The target is a DUF2087 domain-containing protein from Nocardiopsis. Its binding site consists mostly of loops, with a few strand and helix residues alongside.

Target sequence: MWEEPLSERERRKVLRKYMPHGRITALPVRRAERLVLFDQVARAFEPGVRYTEAEVNAVLAGFSADLAVLRHGLVDEGFMERDRSRYWRCGGTVDL

Starting design, a 69-residue minibinder: RPTIRGLPKKNSAAFRRLLREEIEAAIERYQRTGSRFSLQYARELFAILRREEGFSDERLDALEEIVAQ

Structure prediction before any mutation:
């Protein structure tokens, strides 16, 4: 069973705790909180654009030094898809 | 899946086509996997597409029904 989504107020609290300056300071143990961070990171990727792995890593470097954890999490949780070395948005919220 | 690097200009036919294609792909993924994030993505994109004034068709009406669940 899926966990209930966090409210917007709860989402803001998670971001203040784990991304106080736009960078991830620690990856939360709770999945519901990790999903908030993954969604926030995913918003940096434009709908309909296909990225190389190098381009994805360049974007992710702005959020954390642990690029592989973020990249795998985005794919595993359904915010992005990949085929070989190409990535694209497939889930989550959109910034504009 | 073909994509144009960089987003087309807002209020263009190319932009609306890109959003429609993305919405359809997200709905297909939702139907195949049950991912609530794919449904959420479709809803977000649909809201943007509806703000592109004057665009409406039978296919969008069907998609709206699905995303309104």
């Amino acid at each position: 069973m899926w966990e209930e989504p966090l409210s917007e107020r709860e989402r803001r609290k998670v971001l203040r705790k784990y991304m106080p300056h736009g960078r991830i300071t620690a990856l939360p143990v709770r999945r519901a909180e990790r999903l908030v961070l993954f969604d926030q990171v995913a918003r940096a990727f434009e709908p309909g654009v296909r990225y190389t792995e190098a381009e994805v890593n360049a974007v992710l470097a702005g959020f954390s030094a642990d690029l592989a954890v973020l990249r795998h999490g985005l794919v595993d949780e359904g915010f992005m898809e990949r085929d070989r070395s190409r990535y694209w948005r497939c889930g989550g919220t959109v910034d504009l | 899946r073909p994509t144009i690097r960089g987003l087309p200009k807002k209020n263009s036919a190319a932009f609306r086509r890109l959003l429609r294609e993305e919405i359809e792909a997200a709905i297909e993924r939702y139907q195949r996997t049950g991912s609530r994030f794919s449904l959420q993505y479709a809803r977000e994109l649909f809201a943007i597409l509806r703000r592109e004034e004057g665009f409406s068709d039978e296919r969008l009406d069907a998609l709206e029904e699905i995303v309104a669940q």

Two target stretches supply most contacts: the E46–Y51 loop and the tail from C90 to L96. The binder meets them with an N-terminal loop and two helices. All structures here are computed, and binding outcomes are judged from those models rather than measured. Each trial changes the incumbent, the best binder so far, and only improvements are carried forward.

Trial 1. Binder L19, in the first helix, has no steady target contact. Does binding get worse or better with L19Y?

Prediction: Worse, most likely. The tyrosine reaches target P47, and the binder's loop gains contacts with target V49 and Y51. These additions do not explain the decline.

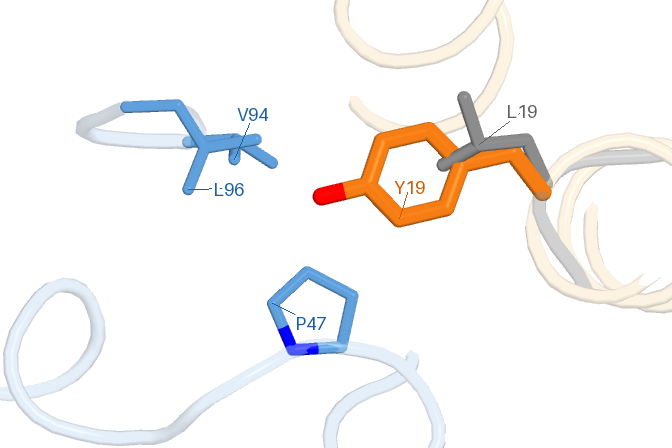
L19Y near target P47, V94 and L96, with the old side chain gray, the new one orange and target residues blue. Each close-up shows one of several predicted models, with close polar atoms joined by dashes; only those that persist from model to model count as bonds in the text.

Trial 2. Binder F37, in the second helix, rests against target L35, F79 and G91 and shares a backbone hydrogen bond with G92. Is F37P a stronger or weaker binder than the incumbent?

Prediction: Neither, about on par, so F37 stays. Proline loses target L35 and F79 but keeps G91 and the G92 bond, suggesting that backbone placement matters more here than the aromatic ring.

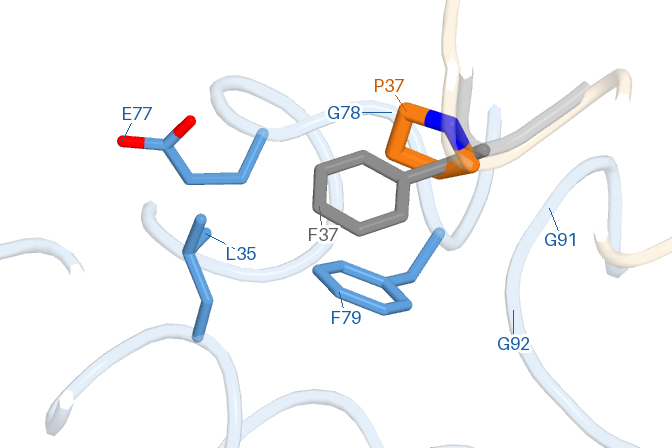
F37P with target L35, F79, G91 and G92.

Trial 3. In the binder's first helix, E22 touches target G48, while R29 touches target C90 and forms a salt bridge with E81. In which direction does E22G/R29K push binding?

Prediction: Downward. Glycine only grazes the target loop, and lysine keeps C90 but misses E81. The lost salt bridge or glycine's tendency to loosen helices could be responsible.

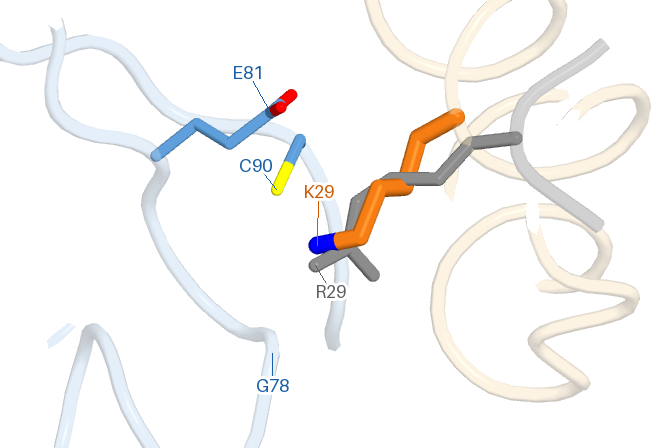
R29K with target G78, E81 and C90.

Trial 4. In the binder's second helix, Q40 lies against target G92 and T93, and L45 against target P47 and V94. What is the binding consequence of Q40M/L45I?

Prediction: Reduced binding. Methionine keeps glutamine's partners, but isoleucine loses target V94. Branching closer to the backbone may prevent it from spanning both nonpolar residues, though neither change is isolated.

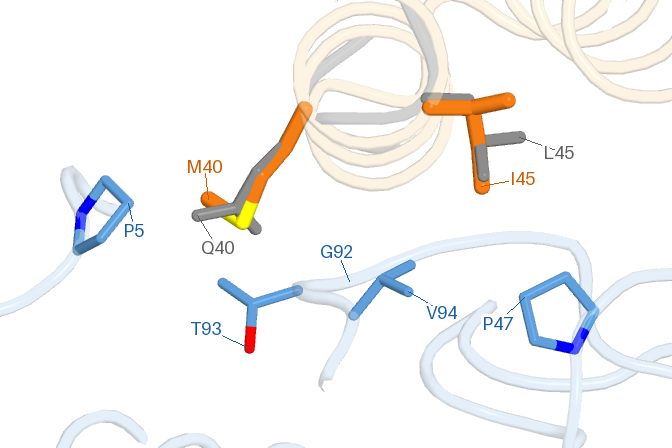
Q40M/L45I with target P47, G92, T93 and V94.

Trial 5. Binder Q40 and L45 still have those partners. Does binding get worse or better with Q40H/L45V?

Prediction: Much worse, most likely. The binder cannot be placed reliably, so its contacts are unknown. Valine may be too short to bridge target P47 and V94, but histidine could also contribute.

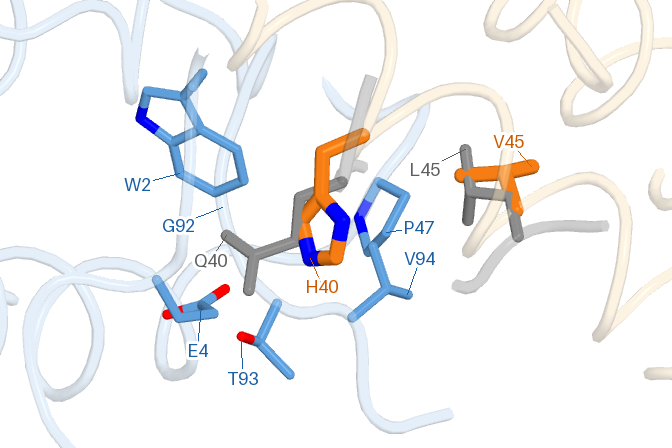
Q40H/L45V with target P47, G92, T93 and V94.

Trial 6. Binder R20, in the first helix, has no lasting target contact; E44, in the second, touches target T93 and V94 and hydrogen-bonds to the V94 backbone. Is R20L/E44D stronger or weaker than the incumbent?

Prediction: Stronger, and both changes are carried forward. Aspartate drops target T93 but keeps V94 and its bond, while binder Y41 gains a backbone hydrogen bond with target G92. The shorter acid may draw the tail closer, although an indirect effect of leucine cannot be excluded.

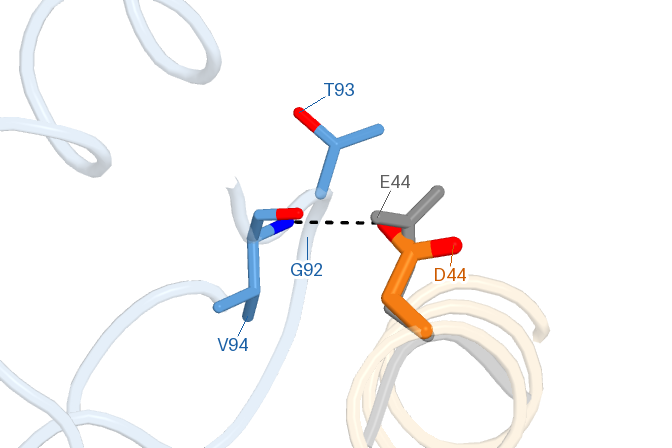
E44D with target G92, T93 and V94.

Trial 7. R1, at the tip of the binder's loop, only brushes target R50. In which direction does R1K push binding?

Prediction: Nowhere much, so R1 stays. Lysine finds no steady partner, and so faint a contact probably costs little to lose.

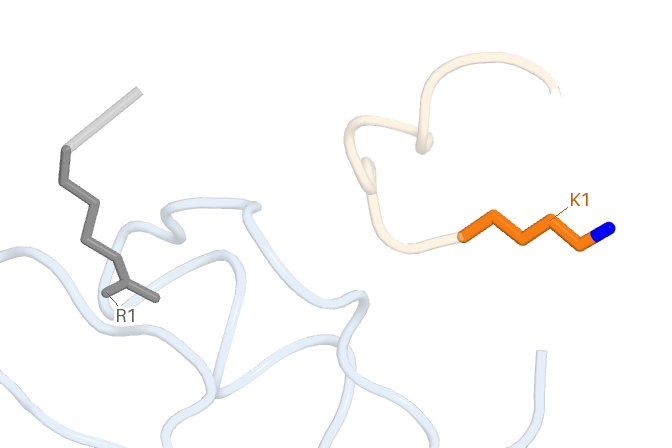
R1K, with the old binder laid onto the new pose and no target residue near enough to draw.

Trial 8. Binder S38, in the second helix, hydrogen-bonds to the backbone of target C90. What does S38N mean for binding?

Prediction: Reduced binding. Asparagine keeps the bond, so the contacts offer no clear cause. Its larger side chain may fit less comfortably so close to the target backbone.

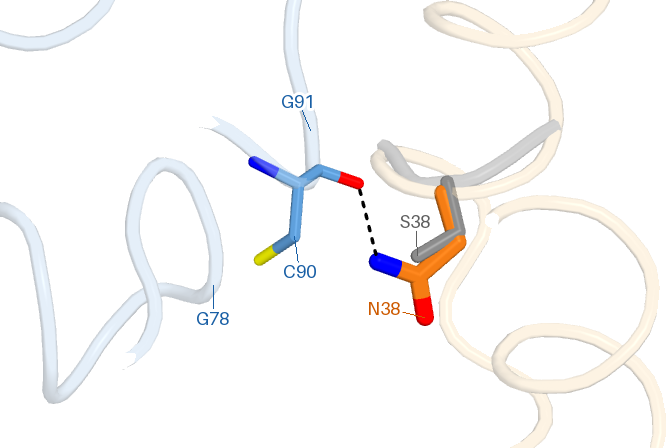
S38N with target G78, C90 and G91.

Trial 9. Binder S38 and D44 bond to the target backbone at C90 and V94, respectively. Does binding get worse or better with S38R/D44A?

Prediction: Far worse, most likely, with no dependable model of the complex. Arginine may crowd the tail, and alanine's side chain cannot hydrogen-bond, so both attachments could be compromised.

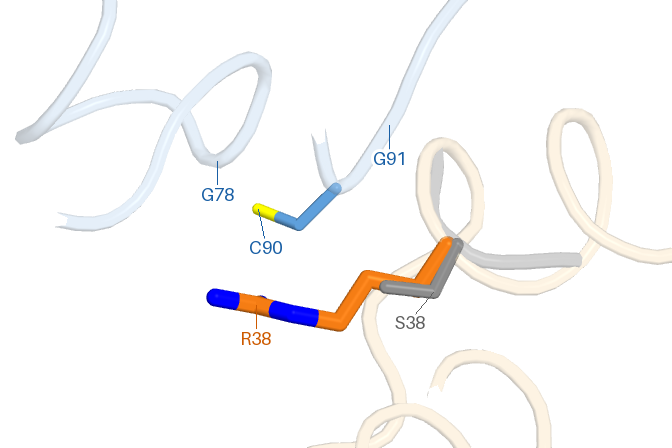
S38R with target G78, C90 and G91.

Trial 10. Binder S38 still bonds to target C90. Is S38F stronger or weaker than the incumbent?

Prediction: Much weaker. Phenylalanine leans on C90 without the hydrogen bond. Together with the asparagine result, this suggests that the position needs both small size and a polar group.

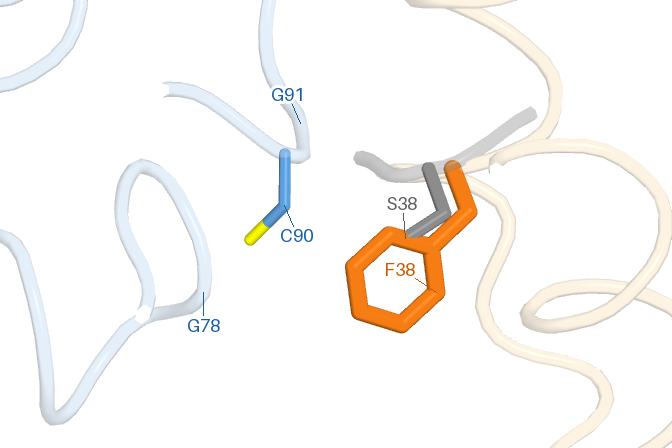
S38F with target G78, C90 and G91.

Trial 11. Binder I48, further along the second helix, contacts target V94 and L96. In which direction does I48Y push binding?

Prediction: Upward, and Y48 joins the incumbent. Tyrosine contacts only target L96, which binder K10 no longer touches. Elsewhere, binder I4 gains target V49 and binder R36 gains target W2. The broad ring may cover the terminal leucine better.

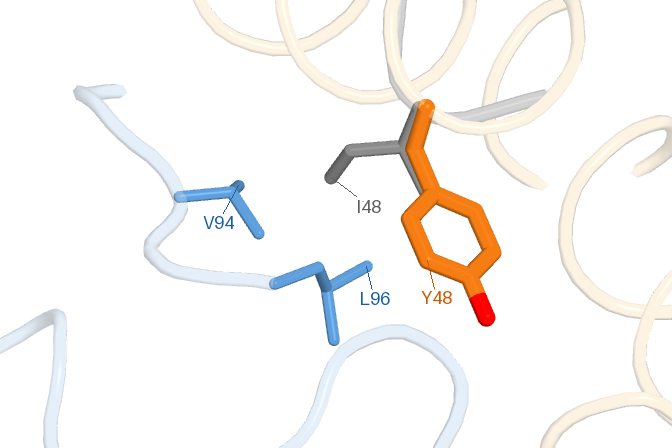
I48Y with target V94 and L96.

Trial 12. In the binder's loop, P2 shares a backbone hydrogen bond with target R50, and L7 sits against target E46 and V49. What is the binding consequence of P2I/L7F?

Prediction: Reduced binding. Isoleucine has no steady contact, phenylalanine keeps only V49, and binder I4 and R36 lose their recent gains. The loop seems less well seated, through either change or both.

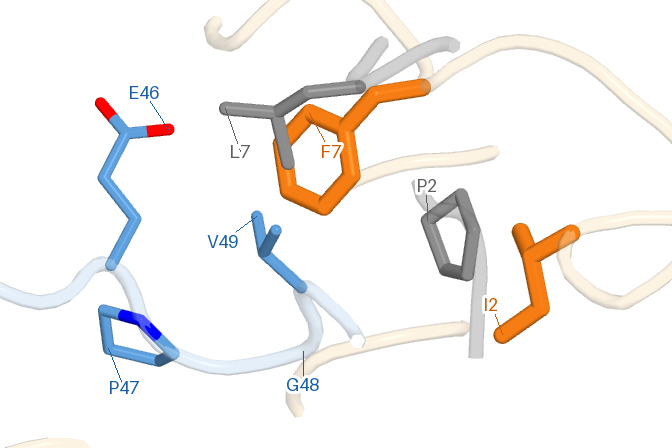
P2I/L7F with target E46, P47, G48 and V49.

Trial 13. Binder Q40 now touches target T93, while L45 still spans target P47 and V94. Does binding get worse or better with Q40A/L45I?

Prediction: Worse, most likely. Alanine only skims target G92, and isoleucine again loses V94. The target C90 backbone bonds to binder R29 instead of S38. The repeated V94 loss points toward position 45, but position 40 changes alongside it every time.

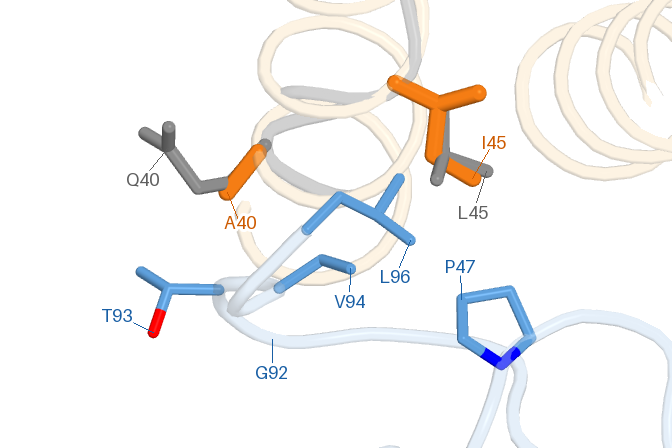
Q40A/L45I with target P47, G92, T93 and V94.

Trial 14. Binder P2 retains its backbone bond to target R50. Is P2V alone stronger or weaker than the incumbent?

Prediction: Weaker. That bond disappears, as does the one from binder S38 to target C90. Since isoleucine also loses R50, proline's rigidity may hold the loop in a shape suited to pairing.

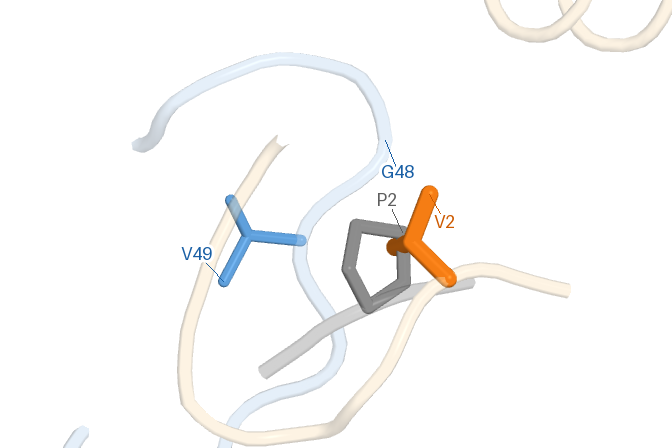
P2V with target G48 and V49.

Trial 15. Binder E22 now hydrogen-bonds to the target G48 backbone, and F37 meets target L35, F79, G91 and G92. In which direction does E22V/F37Y push binding?

Prediction: Downward. Valine scarcely reaches the target loop, while tyrosine trades target L35 for W2. Losing glutamate's hydrogen bond is a plausible cost, but this trial cannot separate the changes.

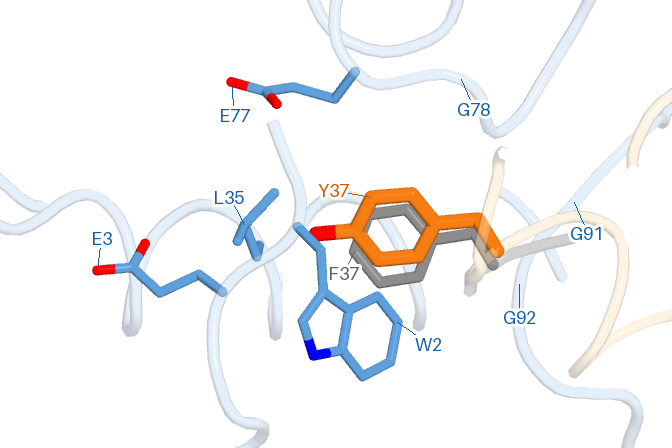
F37Y with target W2, L35, G91 and G92.

Trial 16. Binder L7 touches target E46 and V49, and D44 bonds to target V94. What does L7W/D44R mean for binding?

Prediction: Greatly reduced binding, with no trustworthy bound arrangement. Tryptophan may be too bulky for the loop, and arginine cannot replace aspartate as a hydrogen-bond acceptor; either could matter.

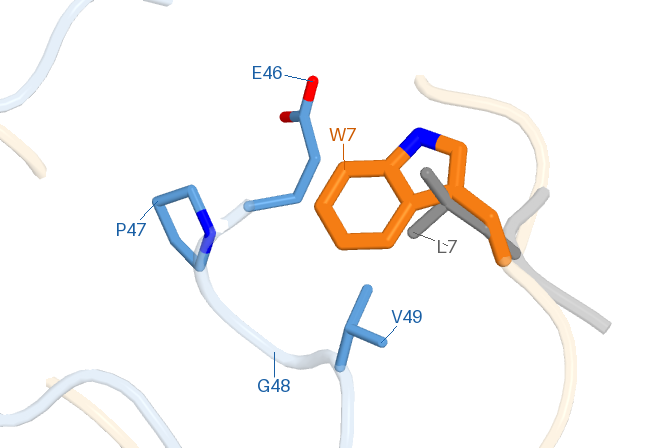
L7W with target E46, P47, G48 and V49.

Trial 17. Binder F37 still contacts target L35, F79, G91 and G92. Does binding get worse or better with F37Y alone?

Prediction: Worse, most likely. Tyrosine keeps these partners and adds target W2. Binder R5 gains a salt bridge to target E55, while binder I4 loses target V49. The contacts give no clear explanation; perhaps the hydroxyl suits this largely nonpolar patch poorly.

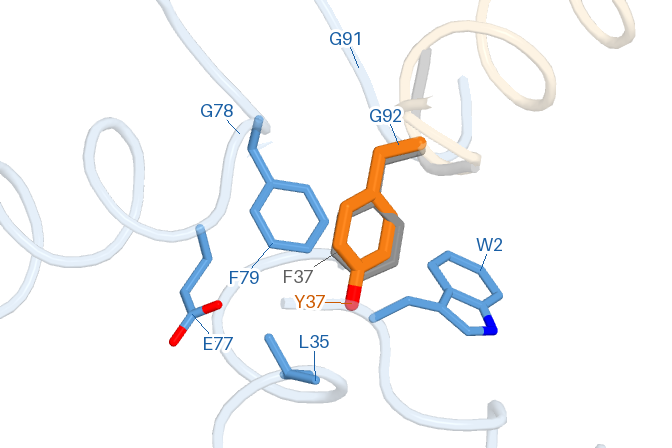
F37Y with target W2, L35, F79, G91 and G92.

Trial 18. Binder E22 bonds to target G48, and F37 occupies the same patch. Is E22K/F37Y stronger or weaker than the incumbent?

Prediction: Much weaker. Lysine loses the G48 bond, tyrosine shifts toward target P5 and D39, and binder S38 loses its bond to target C90. The drop exceeds that of F37Y alone, suggesting that a positive charge in place of glutamate's acceptor adds a penalty.

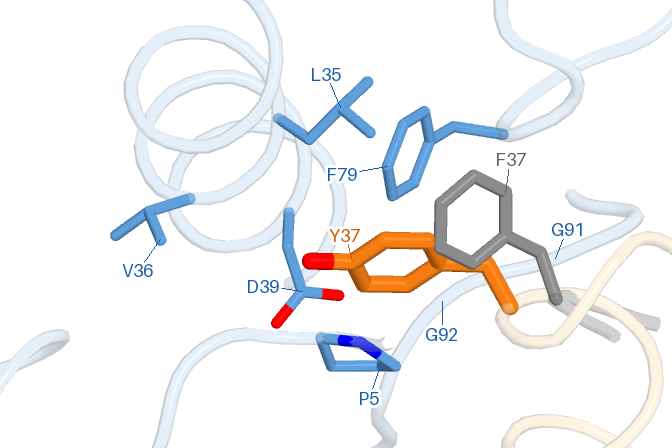
F37Y with target P5, L35, D39, F79 and G92.

The best design overall is R20L/E44D/I48Y, which has a confidently modelled interface and is predicted to bind far better than the start.

Final sequence: RPTIRGLPKKNSAAFRRLLLEEIEAAIERYQRTGSRFSLQYARDLFAYLRREEGFSDERLDALEEIVAQ

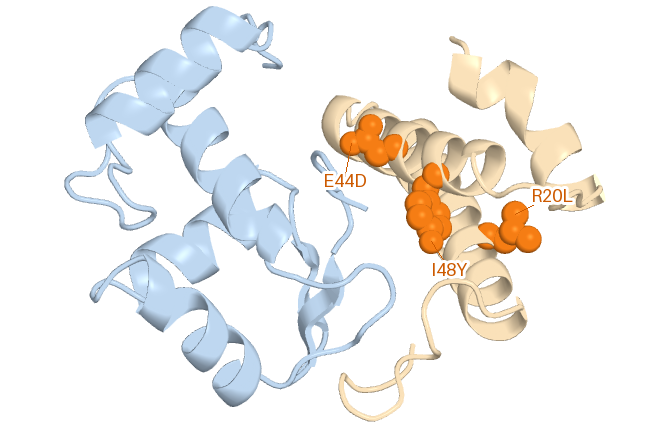
The final complex, with the target pale blue, the binder pale orange and side chains that differ from the start as orange spheres.

The predictions favor a binder whose second helix follows the target's tail and hydrogen-bonds to its backbone. That means a small, polar serine at binder position 38 for target C90, a short acid at 44 for target V94 (introduced together with R20L), and backbone bonds from 37 and 41 to target G92. Around these bonds, binder Y41 and L45 bridge target P47 and V94, and aromatic Y48 covers target L96. Position 37 accepts nonpolar phenylalanine or proline.

Elsewhere on the binder, the models favor keeping rigid P2, aliphatic L7 and acidic E22 against the target loop, and R29 opposite target E81, although the evidence for the last three, as for Q40 and L45, comes from paired changes. They disfavor larger residues at 38, tyrosine at 19 or 37, and combinations that put isoleucine or valine at 45 or remove the acid at 22 or 44. Extra contacts alone do not ensure better predicted binding.